# Reshaping a nanobody against a GNAT family N-acetyltransferase

The target is a GNAT family N-acetyltransferase, one of a group of enzymes that typically transfer acetyl groups from acetyl-CoA. The site is a largely helical surface, rich in aspartate and glutamate, with hydrophobic side chains lying among the charges.

Target sequence: MHGVTRVEDDAERADALDVRYAVFVDEQGVPEDVEVDEHEADATHYVAYVDGNPVGAARYREHDDETVKVERVAVRESHRGEGWGAHLMDAVETDAREAGYERAVLHAQTPVVGFYEARGYEVIGETFEEAGIPHVEMAKPL

Starting nanobody sequence: EVQLVESGGGLVQAGGSLRLSCVASGITVSGKVMAWYRQPPGNERDWVATIIDKRPYYADSVKGRFTVSRDNAKNTLYLQMNSLEPEDTATYYCWDISRNIWGQGTLVTVSS

Co-folded model of the target and the binder:
């Protein structure tokens, strides 16, 4: 398998979580009980594959009747800079739009704000810290 | 109906060992993301370990002492706990992360 897919079975779910554990828990030091939260079961999950190997993950969940929250966007260090973040966001945004949501919001780590701005997200608040890392809230019409 | 049933808890002296079991019914443990959490008396649930396929992840407080594994033929998740300390006293739960299904818990008491 090569490309981004929406998680539809247990194997794909395990692959998406493996990427998130590697990036957020191991690499960034995010506490596991912060990373895996109450929204895990109700969110829509995505995994990116290179030659059958999971390299990226993302999820979205309903924020309100019109808005999704995009979360947990991760790419393994070995595959950063290859466009997988953009492919994951394309899949998330396409599916959320088709499901009838009008807006996406997210919390961007400050070094990657430019990535989201290039995709049409705008900063909608002041900088804050989350898990000890500076973030800003951003939003985009779908 | 999916159910997770933990067993193997009990009273043990500090430095001792226990093996907890989590037997699943209505679902196979193979291919699932399964976790162990614990709830110390009067506290919130704390993460202990997660197993993804064959790859385990552990909380820092239990690394080197606890081992998570699964036996697909018995449809059972295990937690081997060695070098137990009084701070390990808790009710231990297994959790199917994807389905948000918890077991009922098994009590472990480690006496000093």
């Amino acid at each position: 398998m090569h490309g981004v897919t929406r998680v539809e079975d247990d194997a794909e779910r395990a692959d998406a979580l493996d990427v998130r554990y590697a990036v957020f828990v191991d690499e960034q030091g995010v506490p596991e009980d912060v990373e895996v939260d109450e929204h895990e079961a109700d969110a829509t999950h995505y995994v990116a594959y290179v030659d059958g190997n999971p390299v990226g993950a993302a999820r979205y969940r309903e924020h309100d009747d019109e808005t999704v929250k995009v979360e947990r966007v991760a790419v393994r260090e070995s595959h950063r800079g290859e466009g997988w973040g953009a492919h994951l966001m394309d899949a998330v945004e396409t599916d959320a739009r088709e499901a009838g949501y009008e807006r996406a919001v997210l919390h961007a780590q400050t070094p990657v704000v430019g990535f989201y701005e290039a995709r049409g997200y705008e900063v909608i608040g002041e900088t804050f810290e989350e898990a000890g890392i500076p973030h800003v809230e951003m939003a985009k019409p779908l | 109906e999916v159910q997770l049933v933990e067993s193997g808890g009990g009273l043990v002296q500090a430095g001792g060992s226990l093996r907890l079991s989590c037997v699943a019914s209505g679902i196979t443990v193979s291919g699932k993301v399964m976790a162990w959490y614990r709830q110390p008396p009067g506290n919130e649930r704390d993460w202990v370990a997660t197993i993804i396929d064959k790859r385990p992840y552990y909380a820092d407080s239990v690394k080197g002492r606890f081992t998570v594994s699964r036996d697909n033929a018995k449809n059972t998740l295990y937690l081997q706990m060695n070098s137990l300390e009084p701070e390990d006293t808790a009710t231990y739960y297994c959790w199917d992360i994807s389905r948000n299904i918890w077991g009922q818990g098994t009590l472990v008491t480690v006496s000093s």

The structures and outcomes here are all computed, with no affinity measurements behind them. Residues are numbered sequentially along each chain, not by an antibody scheme. Each mutant is made from, and compared with, the best sequence so far, which we call the working design. Initially that is the starting nanobody, which cannot be placed on the target with confidence.

## Leucine at 97

Leucine in place of Ile97, in the binder's CDR3, lowers predicted affinity. The substitution keeps the hydrophobic bulk and moves the branch point one carbon outward. Neither version has a reliable pose, so contacts cannot explain the loss, and Ile97 stays.

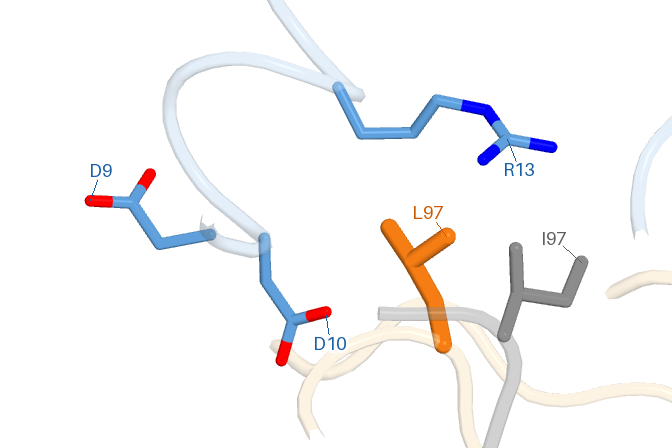
Leucine (orange) in place of Ile97 (gray), with target Asp9, Asp10 and Arg13 (blue) and the old binder laid onto the new pose. Here and below, any dashes link polar atoms that lie close in one sampled model; the text goes by what most predictions agree on, which may be fewer bonds.

## Leucine at 55, methionine at 57, leucine at 99

Leucine in place of Arg55 and methionine in place of Tyr57 in CDR2, with leucine in place of Arg99 in CDR3, are predicted to weaken binding. Giving up two positive charges could be costly against an acidic target, but with the binder still unplaced, that is only a guess. We keep the starting sequence.

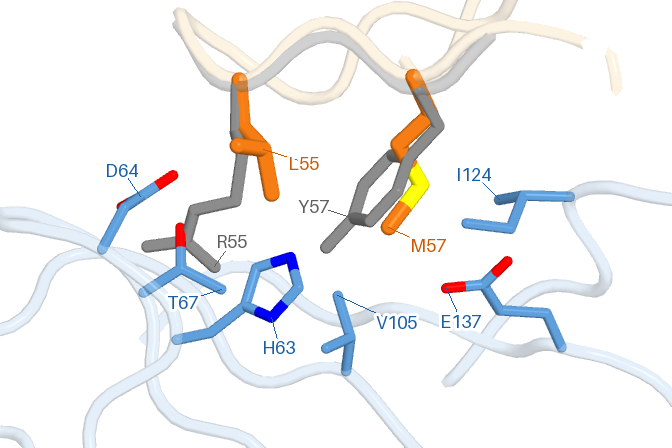
Methionine in place of Tyr57 and leucine in place of Arg55, with target His63, Asp64, Thr67, Val105, Ile124 and Glu137 and the old binder laid onto the new pose.

## Threonine at 53

With threonine in place of Asp53, in CDR2, the modelled interface is plausibly more stable. A defined pose appears, although Thr53 itself only grazes target Ala14. The likely benefit is the removal of a carboxylate that would face a helix carrying target Asp10, Asp15 and Asp18.

This becomes the working design. Its Thr50, Ile52 and Tyr57 gather around target Tyr21, while its Lys32 pairs with target Asp10.

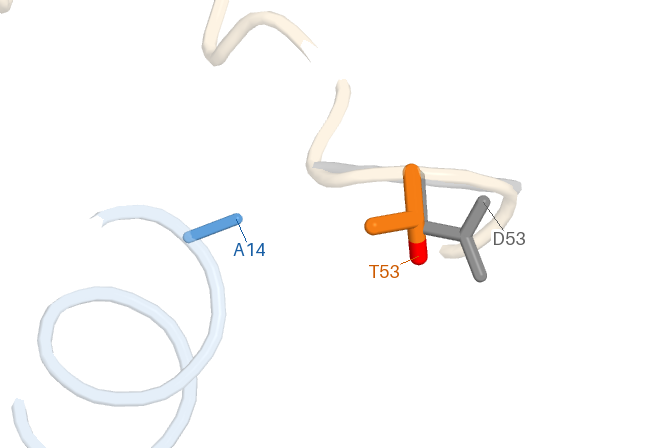
Threonine in place of Asp53, with target Ala14.

## Serine at 50

Predicted binding strength with serine in place of Thr50, in CDR2, is far lower than for the working design. Threonine both hydrogen bonds to target Tyr21 and rests against it, whereas the mutant has no dependable pose. Serine keeps the hydroxyl, so the missing methyl group probably matters, either for packing or for orienting the side chain. Thr50 stays.

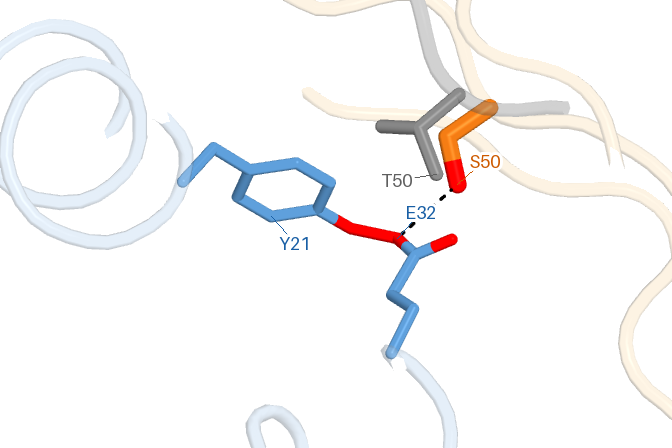
Serine in place of Thr50, with target Tyr21 and Glu32.

## Phenylalanine at 57

Think of phenylalanine in place of Tyr57 as a downgrade to predicted binding. The binder's tyrosine lies against target Tyr21 and Asp26 and hydrogen bonds to target Asp18. Without its hydroxyl the placement becomes uncertain, suggesting that in this background the hydrogen bond helps locate CDR2. The mutant is set aside.

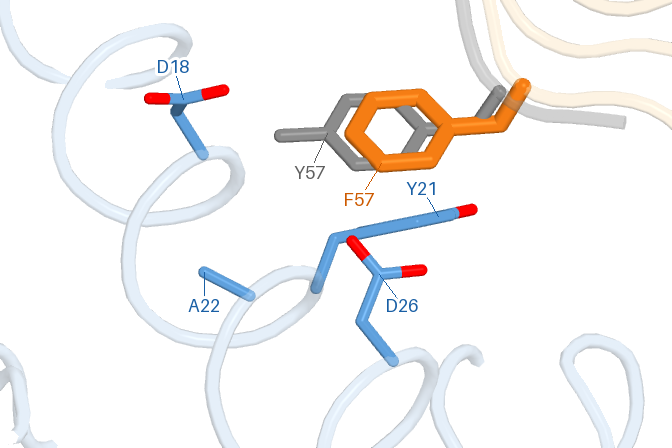
Phenylalanine in place of Tyr57, with target Asp18, Tyr21, Ala22 and Asp26.

## Alanine at 32, isoleucine at 50, phenylalanine at 57

Alanine in place of Lys32 in CDR1, isoleucine in place of Thr50 and phenylalanine in place of Tyr57 together appear to leave predicted binding about the same. The salt bridge to target Asp10 goes, as do the hydrogen bonds to target Tyr21 and Asp18. Binder Ala32 and Ile50 make only glancing contact, while Phe57 sits against target Tyr21 and Glu32.

New contacts may compensate. Binder Trp47 trades target Val25 for Asp33, binder Ile97 reaches target Glu40, and binder Ser98 hydrogen bonds to target Arg13, although binder Tyr37 lets go of target Glu32 and Asp33. With no net gain, the working design stands.

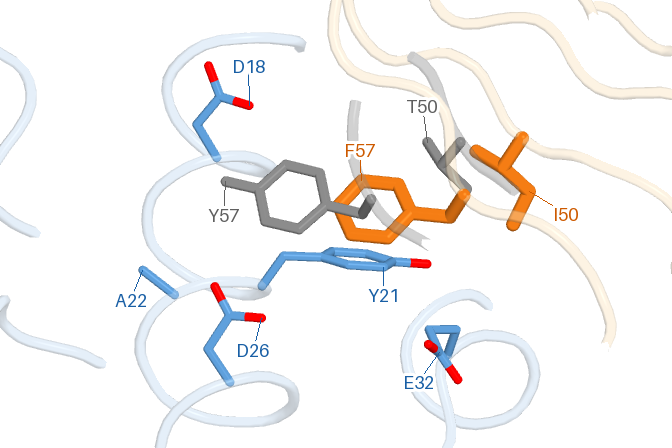
Phenylalanine in place of Tyr57 and isoleucine in place of Thr50, with target Asp18, Tyr21, Ala22, Asp26 and Glu32.

## Aspartate at 57

Aspartate in place of Tyr57 sends predicted affinity sharply down. The ring that lay against target Tyr21 is gone, and the binder no longer settles into a clear pose. A carboxylate near target Asp18 and Asp26 probably adds repulsion to the lost packing. We keep the tyrosine.

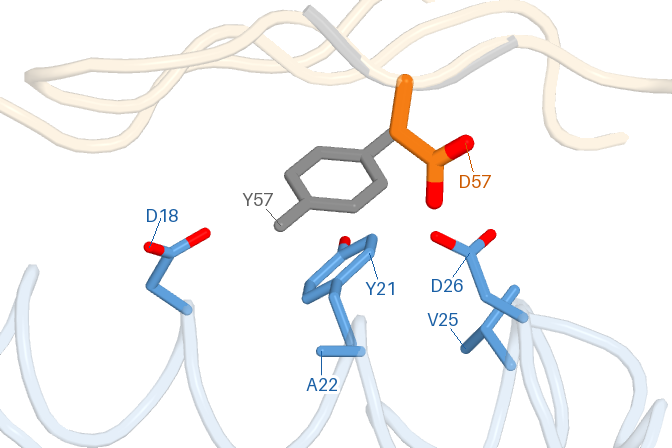
Aspartate in place of Tyr57, laid onto the earlier design's pose, with target Asp18, Tyr21, Ala22, Val25 and Asp26.

## Glutamine at 50

Glutamine in place of Thr50 is predicted to weaken binding greatly. Its amide could in principle replace threonine's hydrogen bond to target Tyr21, but no trustworthy pose emerges. Taken with serine, this suggests that hydrogen bonding ability is not enough and that a compact, beta-branched shape fits better. Thr50 is retained.

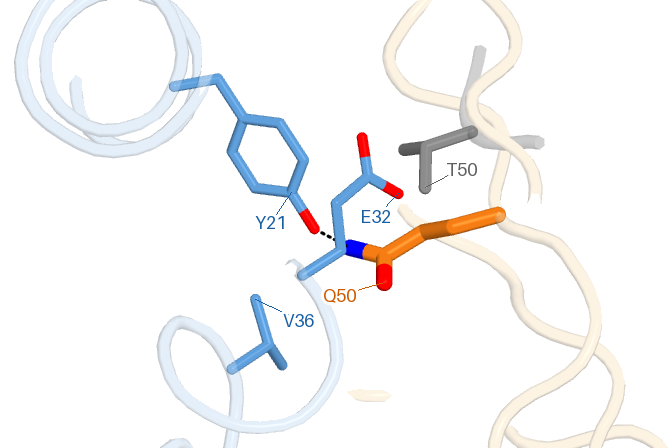
Glutamine in place of Thr50, with target Tyr21, Glu32 and Val36.

## Isoleucine at 29, threonine at 52, leucine at 97

With isoleucine in place of Val29, threonine in place of Ile52 and leucine in place of Ile97, one in each CDR, the modelled interface is plausibly much less stable. In the working design, Val29 has no persistent contact, Ile52 lies across target Ala14, Leu17, Asp18 and Tyr21, and Ile97 meets target Val36. The mutant cannot be reliably placed. Lost packing at 52 may contribute in this setting, but the three effects cannot be separated, and none of the substitutions is carried forward.

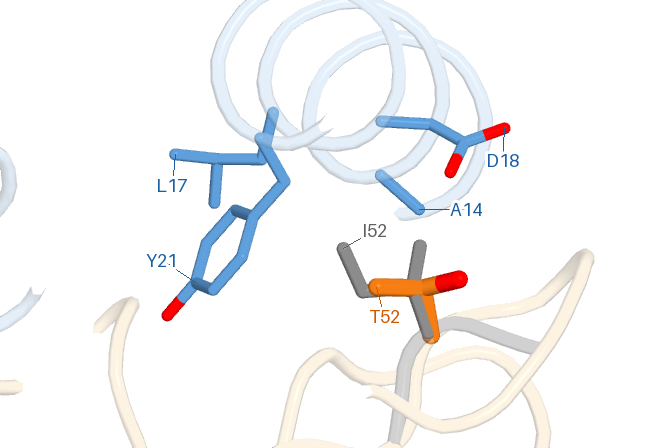
Threonine in place of Ile52, laid onto the earlier design's pose, with target Ala14, Leu17, Asp18 and Tyr21.

## Methionine at 57

Computed binding strength with methionine in place of Tyr57 is far below that of the working design. The pose is again undefined. Methionine is hydrophobic, but it offers neither a flat face to target Tyr21 nor a hydroxyl to target Asp18. Since phenylalanine costs less than methionine or aspartate, the position seems to prefer an aromatic ring. The working design is unchanged.

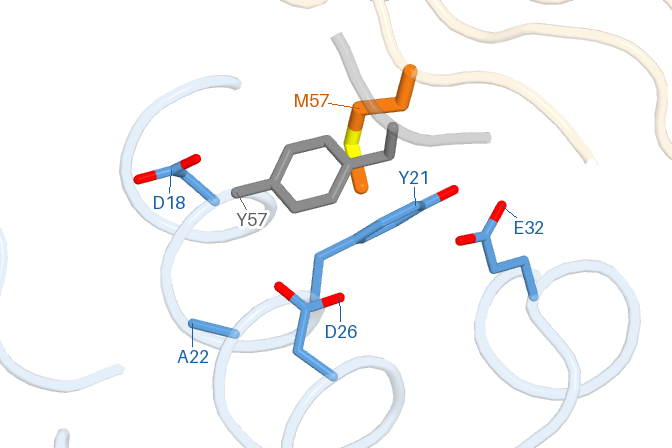
Methionine in place of Tyr57, with target Asp18, Tyr21, Ala22, Asp26 and Glu32.

## Valine at 31, alanine at 32, phenylalanine at 57

Think of valine in place of Gly31, alanine in place of Lys32 and phenylalanine in place of Tyr57 as a joint upgrade to predicted binding. In CDR1, Val31 packs against target Asp10, which glycine only brushed, while Ala32 gives up the salt bridge to it. Binder Phe57 keeps target Tyr21 but loses Asp18 and Asp26. Binder Thr50 takes over from Tyr37 in hydrogen bonding to target Glu32, and binder Ile97 gains target Glu40.

Phenylalanine alone is unfavorable, so the CDR1 substitutions apparently offset its cost or alter its surroundings. All three enter the working design.

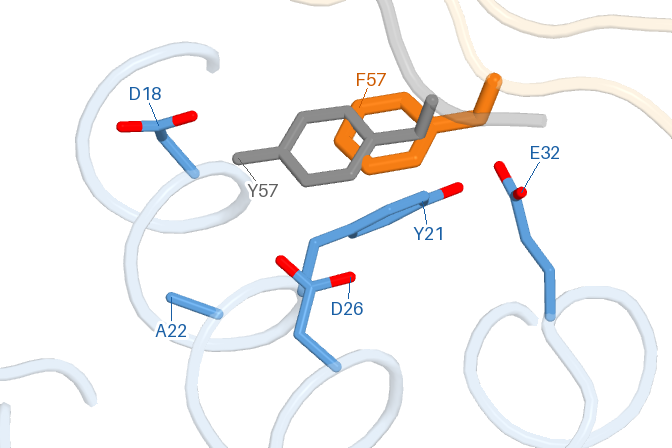
Phenylalanine in place of Tyr57, with target Asp18, Tyr21, Ala22, Asp26 and Glu32.

## Isoleucine at 50

Isoleucine in place of Thr50 appears to have essentially no effect on predicted binding. A hydrogen bond to target Glu32 is exchanged for packing against target Val36, consistent with beta-branched shape mattering more than polarity. Elsewhere the binder gains contacts with target Arg13, Glu32 and Asp33, but its Arg55 loses a salt bridge to target Asp18, and its Trp95 and Ile97 leave target Val36. The working design stays as it is.

This mutant differs from the earlier Ala32, Ile50 and Phe57 combination only by Val31, which indirectly suggests that the valine helps.

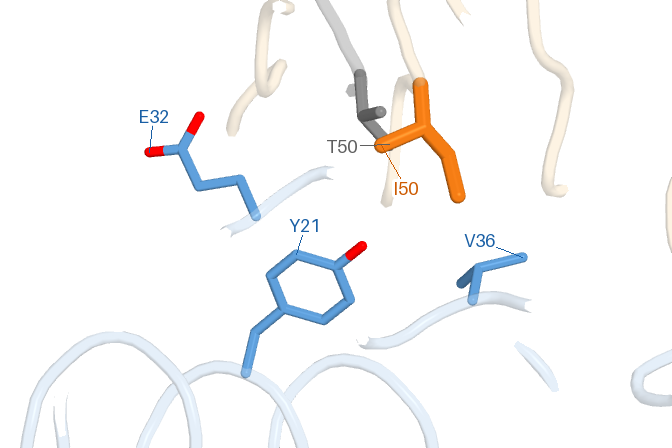
Isoleucine in place of Thr50, with target Tyr21, Glu32 and Val36.

## Isoleucine at 50, threonine at 52, tryptophan at 57

Isoleucine in place of Thr50, threonine in place of Ile52 and tryptophan in place of Phe57 send predicted affinity sharply up. The pose shifts, and where phenylalanine met only target Tyr21, the indole spreads across target Leu17, Tyr21, Val25, Glu32, Glu35 and Val36. Binder Ile50 rests on target Val36, and Thr52 keeps only target Ala14 from isoleucine's footprint. Binder Val31 no longer packs against target Asp10, but the backbone of binder Val33 now hydrogen bonds to it.

Since Ile50 alone is neutral, the gain seems to need one or both of the other changes. Perhaps the smaller residue at 52 makes room for the larger ring. All three are carried forward.

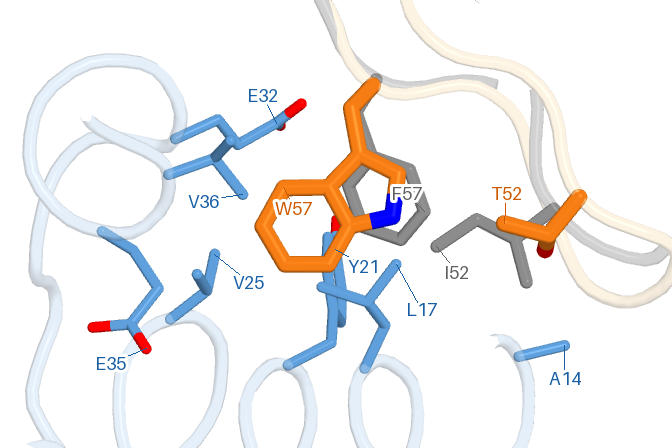
Tryptophan in place of Phe57 and threonine in place of Ile52, with target Ala14, Leu17, Tyr21, Val25, Glu32, Glu35 and Val36 and the old binder laid onto the new pose.

## Aspartate at 30, isoleucine at 52, phenylalanine at 57

Aspartate in place of Ser30, isoleucine in place of Thr52 and phenylalanine in place of Trp57 are predicted to weaken binding greatly. Binder Ile52 regains target Leu17, Asp18 and Tyr21, but the smaller ring covers only target Tyr21 and Glu32. As the pose moves, binder Val33 and Trp47 lose their hydrogen bonds to target Asp10 and Val36, respectively.

Neither residue at position 30, in CDR1, makes lasting contact, so the reversals at 52 and 57 are the likelier cause, though the added negative charge could contribute. We discard the mutant.

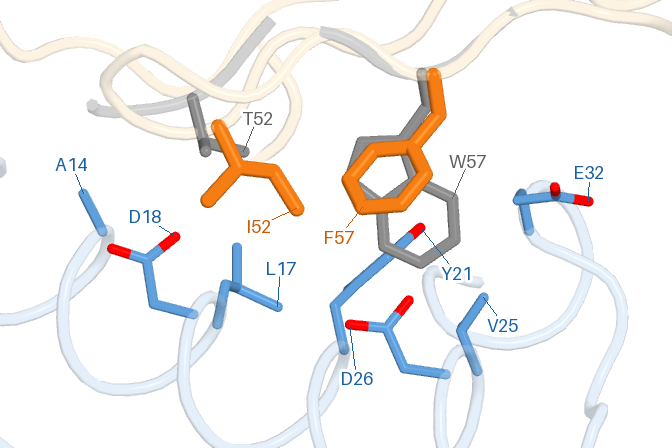
Phenylalanine in place of Trp57 and isoleucine in place of Thr52, with target Ala14, Leu17, Asp18, Tyr21, Val25, Asp26 and Glu32 and the old binder laid onto the new pose.

## Glycine at 55

With glycine in place of Arg55, the modelled interface is plausibly far less stable. Arginine forms a salt bridge with target Asp18 and lies against target Tyr21, and glycine does neither. The losses spread: binder Trp47 gives up its hydrogen bond to the backbone of target Val36, and binder Trp57 and Ala59 part from target Glu32 and Asp33, respectively. Arginine probably anchors CDR2, and glycine may also loosen the loop itself. Arg55 stays.

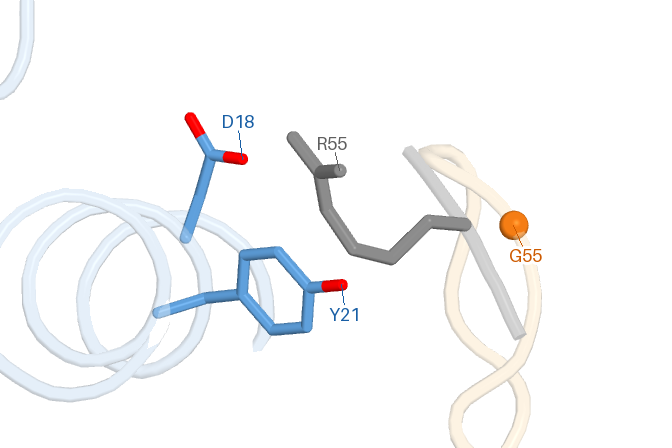
Glycine in place of Arg55, with target Asp18 and Tyr21.

## Tryptophan at 32, threonine at 50, lysine at 55

Predicted binding strength with tryptophan in place of Ala32, threonine in place of Ile50 and lysine in place of Arg55 is far lower than for the working design. For all its bulk, Trp32 only skims target Asp10, as alanine does. Thr50 swaps target Val36 for its old hydrogen bond to target Tyr21, while Lys55 scarcely reaches target Asp18. The pose shifts, breaking the hydrogen bonds from binder Val33 and Trp47. Charge alone may not replace arginine's broad guanidinium group, although this mutant does not isolate that effect. Nothing is kept.

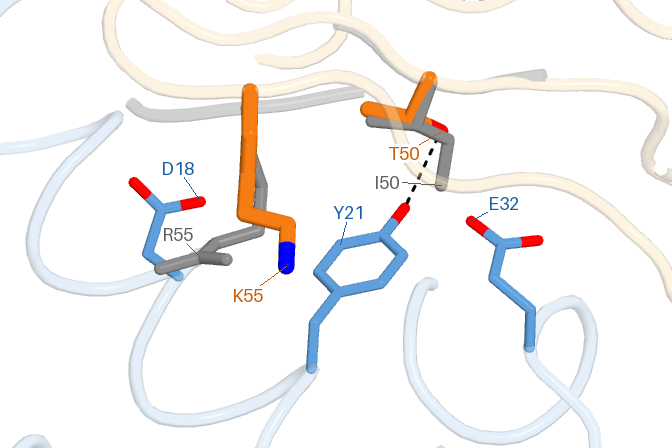
Threonine in place of Ile50 and lysine in place of Arg55, with target Asp18, Tyr21 and Glu32 and the old binder laid onto the new pose.

## Lysine at 32, isoleucine at 33, valine at 97

Lysine in place of Ala32, isoleucine in place of Val33 and valine in place of Ile97 appear to impair predicted binding. Lys32 restores its salt bridge to target Asp10, and Ile33 keeps valine's contacts while adding packing against that same aspartate. CDR3, however, loses ground: Val97 falls short of target Arg13, binder Ser98 loses its hydrogen bond to that arginine, and binder Arg99 loses its salt bridge to target Asp10. The lysine may compete with Arg99, or the shorter valine may unseat the loop. The working design is retained.

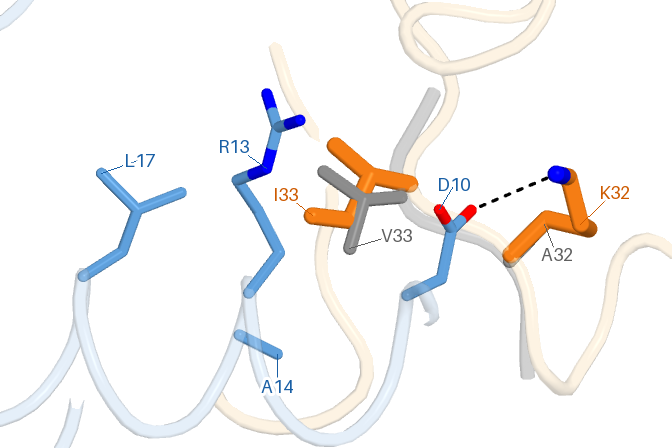
Isoleucine in place of Val33 and lysine in place of Ala32, with target Asp10, Arg13, Ala14 and Leu17.

## The resulting design and what the target wants

The best design overall comes from the Ile50, Thr52 and Trp57 mutant, which also inherits Val31, Ala32 and Thr53. It is predicted to bind far better than the starting nanobody, and its interface is modelled with confidence.

Final sequence: EVQLVESGGGLVQAGGSLRLSCVASGITVSVAVMAWYRQPPGNERDWVAIITTKRPWYADSVKGRFTVSRDNAKNTLYLQMNSLEPEDTATYYCWDISRNIWGQGTLVTVSS

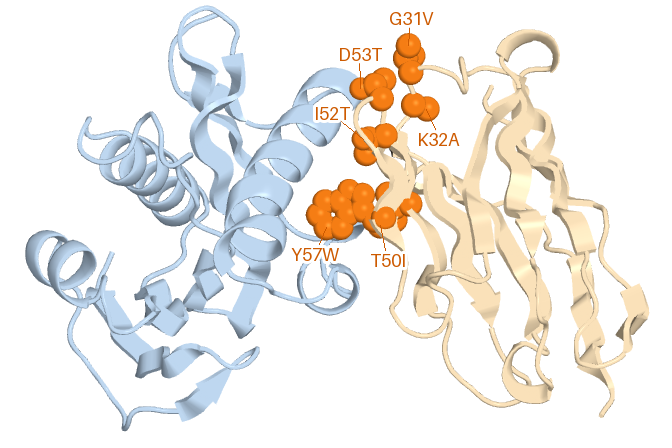
The whole final complex, with the target pale blue, the binder pale orange and the side chains that differ from the start as orange spheres.

The predictions favor an interface built around CDR2. They prefer a large aromatic at binder position 57, with tryptophan covering the patch around target Leu17, Tyr21, Val25 and Val36. A small threonine at 52 accompanies it, though the two are only ever favorable together in these mutants. Position 50 suits a beta-branched residue, isoleucine in the final pose, and position 53 does better with neutral threonine than with aspartate. Position 55 favors arginine, which engages both target Asp18 and Tyr21.

On one flank, binder Val33, Ile97, Ser98 and Arg99 hold target Asp10 and Arg13 through packing, hydrogen bonds and a salt bridge. On the other, the binder's framework Trp47 lies against target Glu32, Asp33 and Val36, and its Lys63 pairs with target Glu32. These roles rest mainly on modelled contacts.

The predictions argue against aspartate at 53 or 57, a nonaromatic residue at 57, serine or glutamine at 50, and the loss of Arg55. They also favor judging substitutions in context, since a new salt bridge can come with the loss of another, and a residue that hurts alone can belong to a better combination.